The target is a HEPN AbiU2-like domain-containing protein from Gammaproteobacteria.

Target sequence: MRVADKILTDIEDSLLKAEASYQLWWGIKHHGITEHYGALNDLDYVDFFHASIPIYLQSIFICLSKVFDRAGDLSGIRALKRELTNIGQESISDQISSILERNVDQIKSIKGIRDQSVGHRKTSKTVDDIYSENPITPDEIKALIDDLKSVVELASKAFERQSNVLSTQRYLNATINLMVALKKT

Starting nanobody, numbered sequentially: QWQLVESGGGLVQAGGSLRLSCTASGRSIKNYVIGWYRQTAGNEREWVAFIDFFNNTNYADSVKGRFTISRDNAKNTVYLQMNSLKPEDTAVYYCARLEFKFNDDIPTPYWGQGTPVTVSS

The predicted pose of the binder on its target:
Amino acid sequence: MRVADKILTDIEDSLLKAEASYQLWWGIKHHGITEHYGALNDLDYVDFFHASIPIYLQSIFICLSKVFDRAGDLSGIRALKRELTNIGQESISDQISSILERNVDQIKSIKGIRDQSVGHRKTSKTVDDIYSENPITPDEIKALIDDLKSVVELASKAFERQSNVLSTQRYLNATINLMVALKKT
Amino acid sequence: QWQLVESGGGLVQAGGSLRLSCTASGRSIKNYVIGWYRQTAGNEREWVAFIDFFNNTNYADSVKGRFTISRDNAKNTVYLQMNSLKPEDTAVYYCARLEFKFNDDIPTPYWGQGTPVTVSS
């Protein structure tokens, strides 16, 4: 297995987990509140949803930050760009750099939120302080995930590899279907 | 700076139809939640509908079944198709980009300028 194949597989795994976590979080937090509020607060189910929402949110930031993490291994975007240079694909590496550059503030915020609220580091700051110092919105997370899928597609083409990133709403649709089923009970 | 511009408002008889448009400039709308609101004189703005960045739609009970929100990313436009209009639907209609925050359930709207709709009896 080529080094680039392992790097791309690791990035794909992180993106799939981030996307799934994002769709589960959005489906419960946003659509559940507006359409299925009673189910979220039902005494038989309330603890499930109240525990699940922060867990999925934490997973989004952890999984996305792994794509950009400098620590400790051969995986991530930096390693991917190095492998592209090794095979003479500087034009594609430059296209990837351009995609990353339009997301630089979002990437910084994701790392800051991971470090201050969900990582190993202690913080004395409120949740509001953490997000004011590390601004990012759900809209921007969605856009970043889509841009990272484009990075995987560009790099996979350069390595003559089948990419494993899919445009899917299956996790969101499953969450909505669950909430609809609960409303009927 | 990015800006939303509403159009398509006007005068229509009860039972009629209108299609409102919300066109963005400066940024693509494909990754944003876009909502429609309406306001009558002396009242607060009332939520009507939104479409999220997965293209899922939600509607206020008062318009459900009569109004349809949709997005055309190629035209950078969100539409509100309003059918079976009633005099009660008379209002200034605003589109908004709805900014959701991870630490807050209440979205922050960034408003367009509004388009007036009058439904005569």

All structures and binding outcomes here come from computation rather than measurement.

In round 1, tyrosine in place of Phe54 and valine in place of Asn56, both in the binder's CDR2, strengthen predicted binding. The starting design has no reliable modelled placement. Now Tyr54 rests against target Tyr22, Gln23, Trp26, Lys142, Gln169 and Leu172, with a backbone hydrogen bond to Gln169, while Val56 meets target His31 and Ile176. The two mutations share the credit, and this variant becomes the running best.

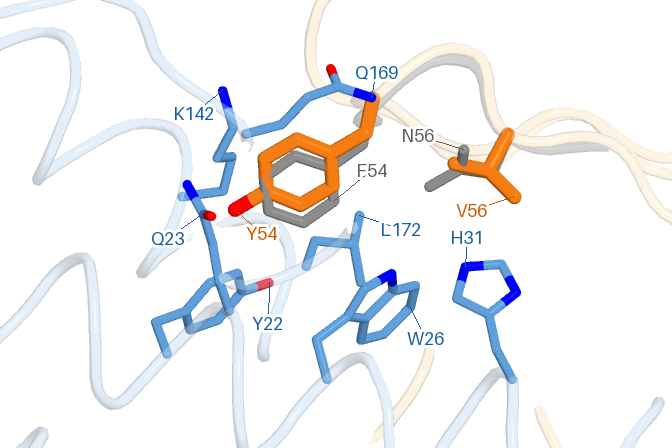
Tyrosine in place of Phe54 and valine in place of Asn56, with old side chains gray, new ones orange, and target residues including Tyr22, Trp26 and His31 blue. Here and below, any dashes link polar atoms that lie close in one sampled model; the text counts only contacts that most of the models share.

Round 2's variant, with leucine in place of Phe100 in CDR3, shows reduced predicted binding. Leucine still touches target Trp26 and His30 but misses Pro138, suggesting that the phenyl ring spans this patch better. Phe100 stays.

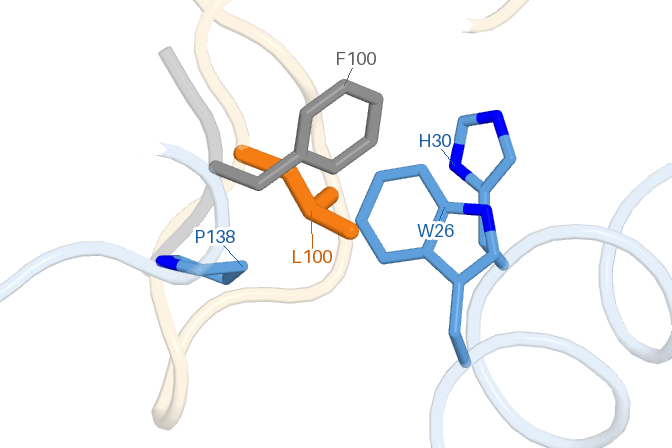
Leucine in place of Phe100, beside target Trp26, His30 and Pro138.

Round 3 modifies CDR1 with aspartate in place of Tyr32, and predicted affinity rises. Tyrosine lies against target Asp139, whereas aspartate puts a like charge near it, normally a penalty. However, binder Arg27 and Arg97 gain salt bridges to Asp139, which may outweigh both the repulsion and a lost bridge between binder Lys64 and target Glu35. Asp32 is carried forward.

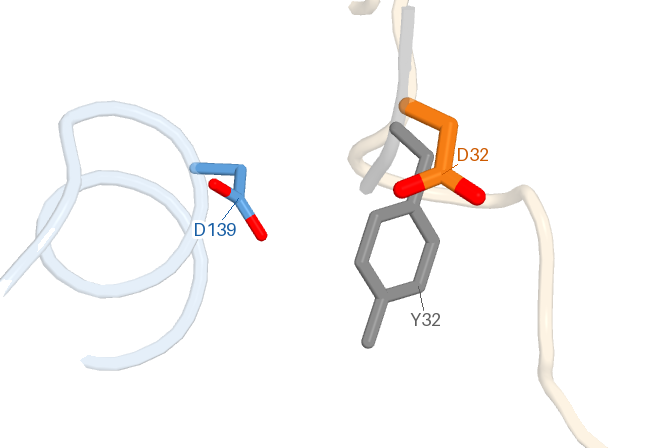
Aspartate in place of Tyr32, beside target Asp139.

Computed for round 4, threonine in place of Asp32: essentially unaltered binding. Threonine removes the like charge and only grazes target Asp139. Since both small residues serve, the preceding gain probably owes more to removing the tyrosine than to adding a charge. The running best keeps Asp32.

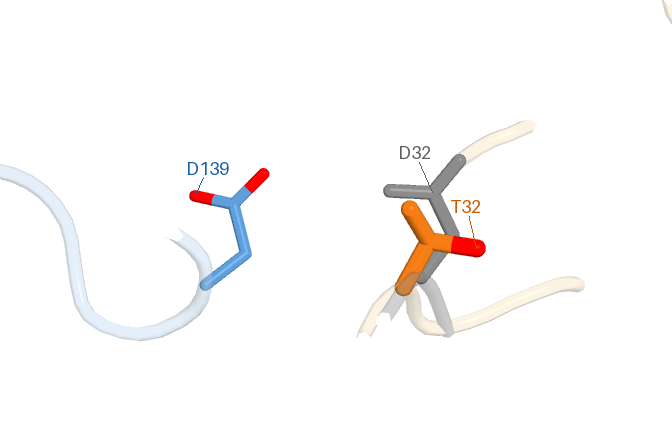
Threonine in place of Asp32, beside target Asp139.

The bottom line on round 5, arginine in place of Phe53 and threonine in place of Val56 in CDR2, is poorer predicted binding. Arg53 hydrogen-bonds to target Tyr22 but gives up the ring's contact with Trp26. Thr56 keeps target Ile176 and loses His31. Either loss could matter, and neither mutation is kept.

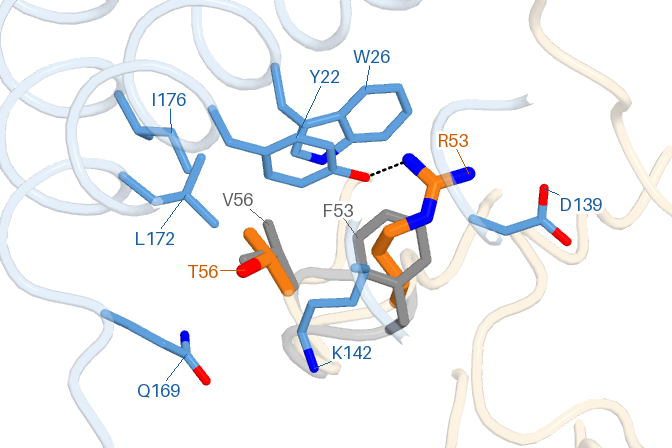
Arginine in place of Phe53 and threonine in place of Val56, near target Tyr22, Trp26, Asp139 and Ile176.

In round 6, glutamine in place of Asn58 in CDR2 leaves predicted binding about unchanged. The longer amide keeps the hydrogen bond to target His31 and trades one to Glu35 for one to Thr34, apparently an even exchange. Asn58 remains.

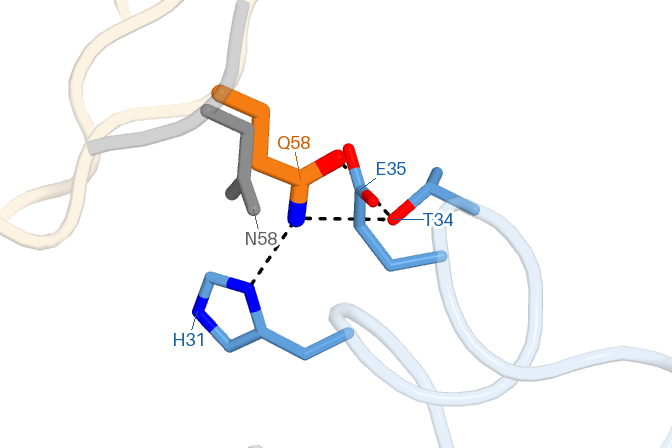
Glutamine in place of Asn58, beside target His31, Thr34 and Glu35.

Round 7's variant, with tyrosine in place of Asp52 in CDR2, shows reduced binding in the model. Hydrogen bonds to target Trp26 and His31 give way to simple packing, and binder Tyr54 shifts its hydrogen bonding from target Gln169 to Glu19 and Gln23. Position 52 seems better served by hydrogen bonding than by a bulky ring, and the mutation is dropped.

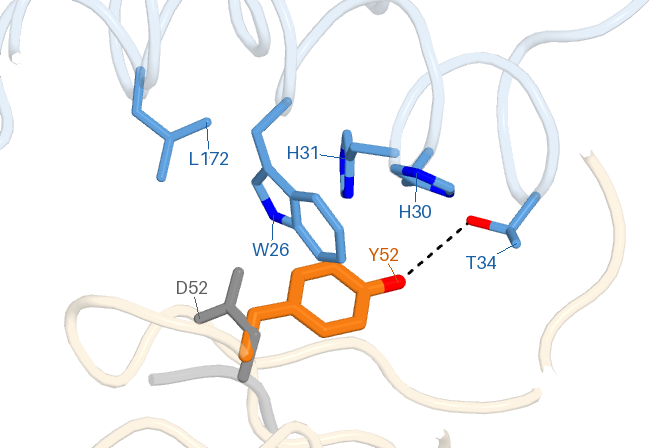
Tyrosine in place of Asp52, near target Trp26, His30 and His31.

Round 8 introduces lysine in place of Tyr59 in CDR2 and tryptophan in place of Phe100, and predicted affinity falls. Position 59 loses its faint contact with target Glu35, and binder Asn58 loses its hydrogen bond to the same residue. Tryptophan, like leucine, keeps target Trp26 and His30 but misses Pro138. Shape may count for more than size here, though the two mutations cannot be separated. Both are set aside.

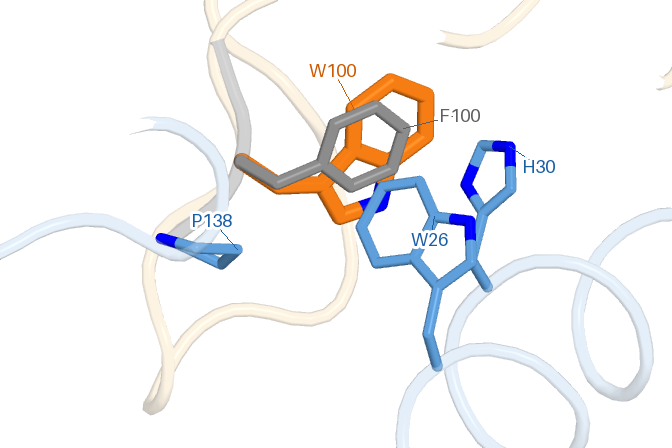
Tryptophan in place of Phe100, beside target Trp26, His30 and Pro138.

Computed for round 9, histidine in place of Arg97 in CDR3: weaker binding. The salt bridge to target Asp139 disappears, and the shorter, mostly neutral histidine finds no lasting partner. This supports a role for a long, positive side chain here, and Arg97 stays.

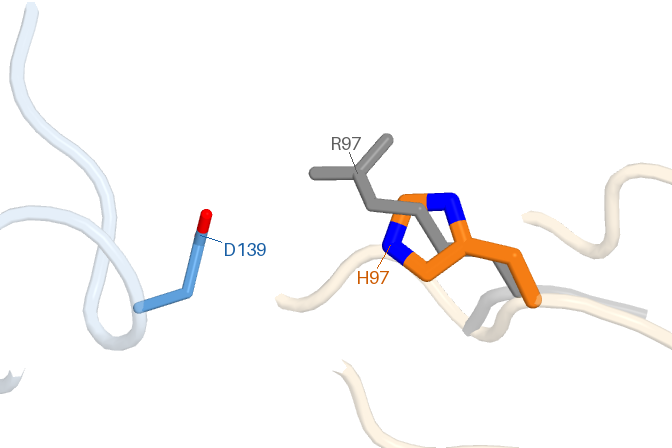
Histidine in place of Arg97, with target Asp139.

The verdict on round 10, valine in place of Phe53 and asparagine in place of Tyr59, is poorer predicted binding. Valine retains target Lys142 but no longer reaches Tyr22 or Trp26. Asn59 makes no stable contact, and binder Val56 loses target Ile176. Lost aromatic packing is a plausible cause, but the pairing leaves that open. The running best stands.

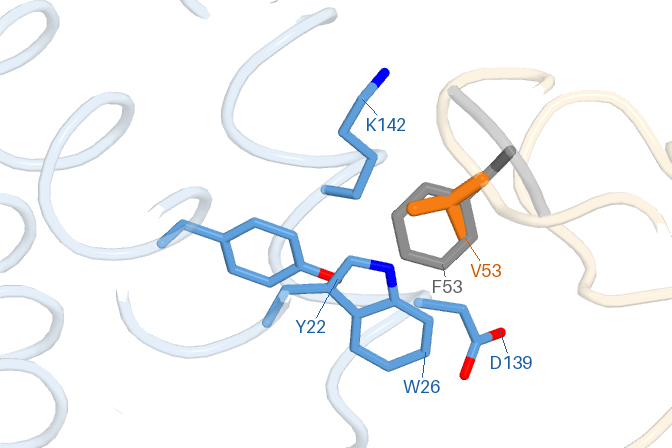
Valine in place of Phe53, near target Tyr22, Trp26 and Lys142.

In round 11, isoleucine in place of Val56 leaves predicted binding much the same. It keeps target His31 and Ile176 and adds Leu172, a reminder that extra hydrophobic contact need not bring a gain. Val56 is retained.

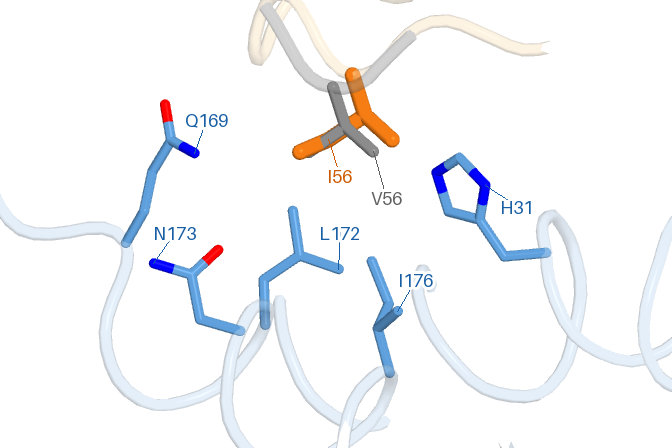
Isoleucine in place of Val56, near target His31, Leu172 and Ile176.

Round 12's variant, with glycine in place of Tyr54, shows roughly unchanged predicted binding. The ring's broad packing is gone, and glycine merely brushes target Gln169 and Leu172. Other residues may compensate: binder Asn31 gains a hydrogen bond to target Asp146, while binder Asp52 and Phe53 settle against target Trp26 and Gln169, respectively. Tyr54 stays.

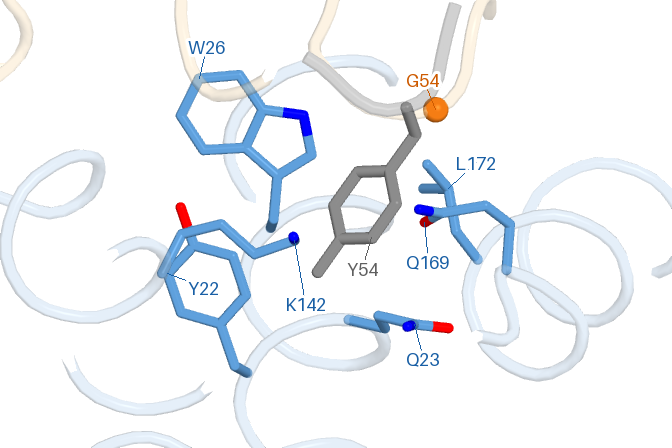
Glycine in place of Tyr54, near target Tyr22, Trp26, Gln169 and Leu172.

Round 13 modifies CDR1 with arginine in place of Lys30, and predicted affinity holds steady. Lysine only skims target Asp146 and arginine has no consistent partner, as befits a position at the rim of the interface. Lys30 is kept.

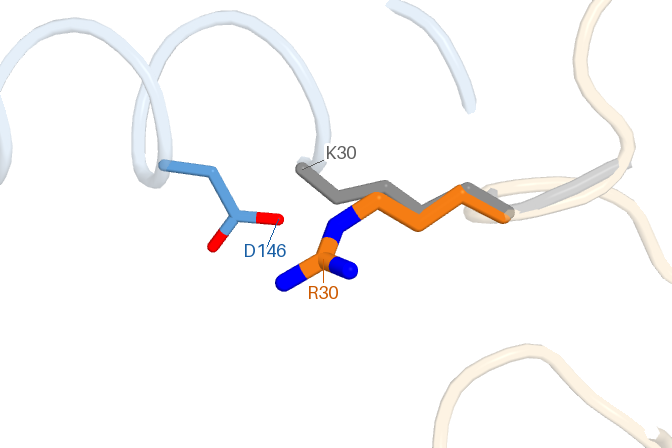
Arginine in place of Lys30, with target Asp146.

Computed for round 14, threonine in place of Tyr54: far weaker binding. The binder can no longer be placed with confidence, so there are no new contacts to explain the drop. Because glycine is tolerated, losing the ring is not a sufficient reason. Threonine's branching next to the backbone may disfavor a loop shape that tyrosine and glycine both allow. The mutation is discarded.

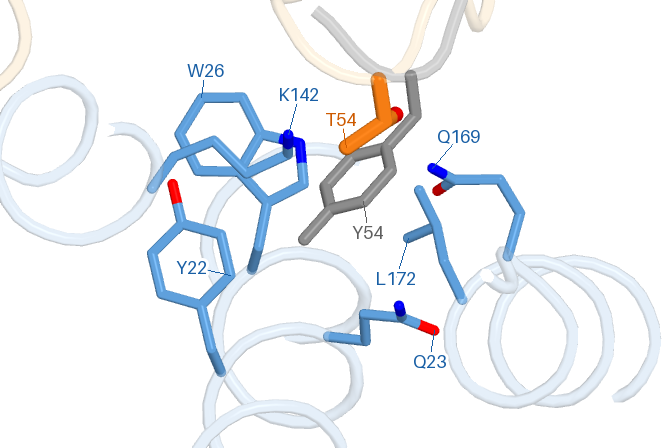
Threonine in place of Tyr54, with target Tyr22, Trp26, Gln169 and Leu172.

The bottom line on round 15, asparagine in place of Val56, is that predicted binding is largely unaffected. A hydrogen bond to target Gln169 replaces packing against His31 and Ile176. Since this restores the starting residue, Tyr54 probably accounts for more of round 1's gain, although position 32 has changed in between. The running best keeps Val56.

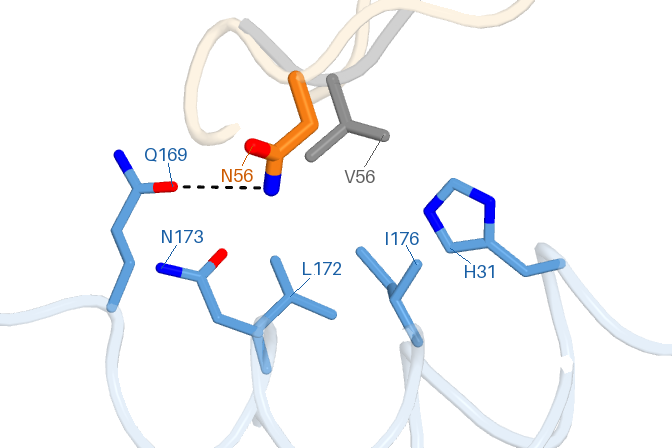
Asparagine in place of Val56, near target His31, Gln169 and Ile176.

In round 16, arginine in place of Phe53 and glycine in place of Phe100 greatly weaken predicted binding. In the running best both rings touch target Trp26, and without them no dependable binding geometry emerges. Stripping the packing around that tryptophan is a likely cause, though each mutation's share is unknown. Both phenylalanines stay.

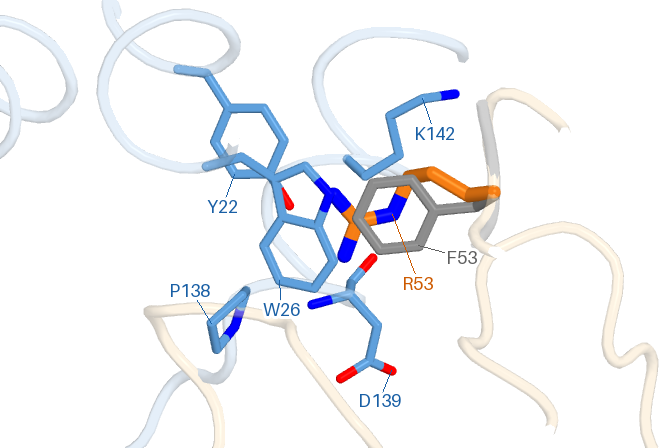
Arginine in place of Phe53, with the variant laid onto the earlier design's pose beside target Tyr22, Trp26 and Lys142.

Round 17's variant, with glutamate in place of Asn31 in CDR1 and valine in place of Phe102 in CDR3, shows reduced predicted binding. Glu31 loses the packing against target Lys142 and brings another acid toward Asp139, whose salt bridge with binder Arg27 disappears. Val102 sits in the same largely hydrophobic pocket as the ring but falls short of target Ile141. Either change could be responsible, and neither is kept.

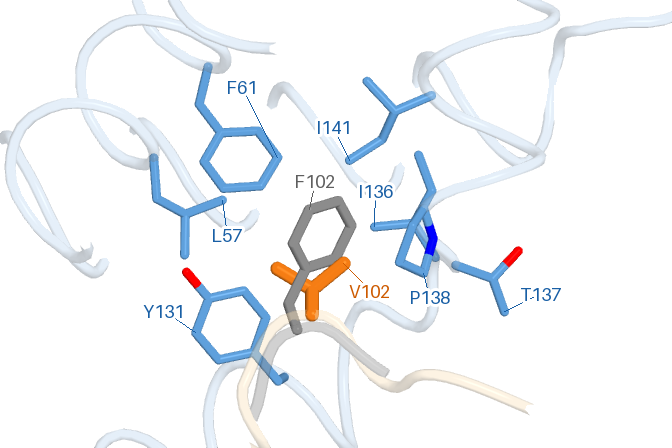
Valine in place of Phe102, among target Leu57, Phe61, Tyr131 and Ile141.

Round 18 puts glutamine in place of Asp52, and predicted affinity rises. The longer, neutral side chain keeps the hydrogen bond to target Trp26, gives up the one to His31 and reaches Ile33. Nearby, binder Phe53 gains target Pro138, and binder Tyr54 gains target Glu19 while losing Trp26 and the backbone bond to Gln169. Unlike tyrosine at 52, glutamine adds packing without sacrificing the bond to Trp26, which may explain the difference. It joins the running best.

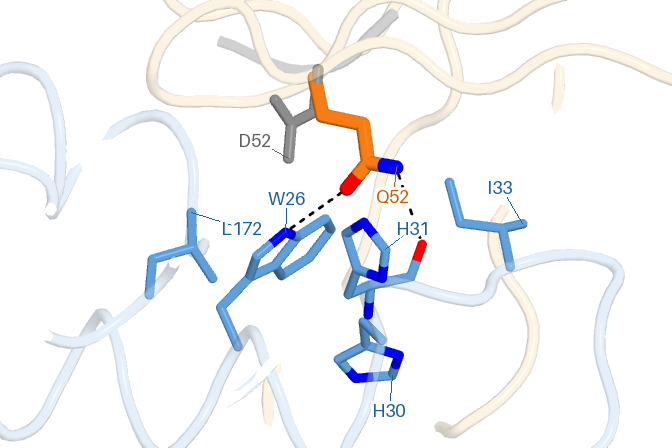
Glutamine in place of Asp52, near target Trp26, His31 and Ile33.

The best design overall carries Asp32, Gln52, Tyr54 and Val56. It is predicted to bind far better than the start, with moderate confidence in its modelled interface.

Final sequence: QWQLVESGGGLVQAGGSLRLSCTASGRSIKNDVIGWYRQTAGNEREWVAFIQFYNVTNYADSVKGRFTISRDNAKNTVYLQMNSLKPEDTAVYYCARLEFKFNDDIPTPYWGQGTPVTVSS

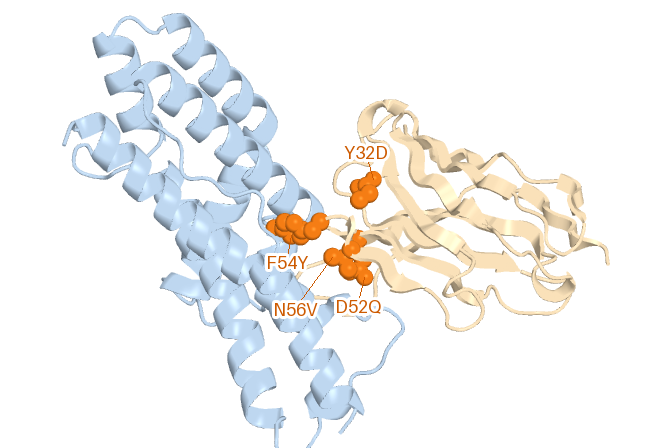
The whole final complex, with the target pale blue, the binder pale orange and side chains that differ from the start as orange spheres.

Against this target, the predictions favor a binder that surrounds target Trp26 with phenylalanines at 53 and 100 and a hydrogen-bonding side chain at 52, where glutamine is the best of those tried. Binder Phe102 fills a pocket that includes target Trp25, Leu57, Phe61, Tyr131 and Ile141. The case for Phe100 is the most direct, since positions 53 and 102 are only changed alongside others. The predictions also favor arginine at binder position 97, joined by Arg27 in pairing with target Asp139, and a small residue such as aspartate or threonine at binder position 32.

At binder position 54, tyrosine makes broad contact and glycine is tolerated, while positions 30, 56 and 58 accept the single substitutions tried. For predicted affinity, the choices to avoid are threonine at 54, tyrosine at 32 or 52, losing the Arg97 salt bridge, and replacing the interface phenylalanines, especially those at 53 and 100 together.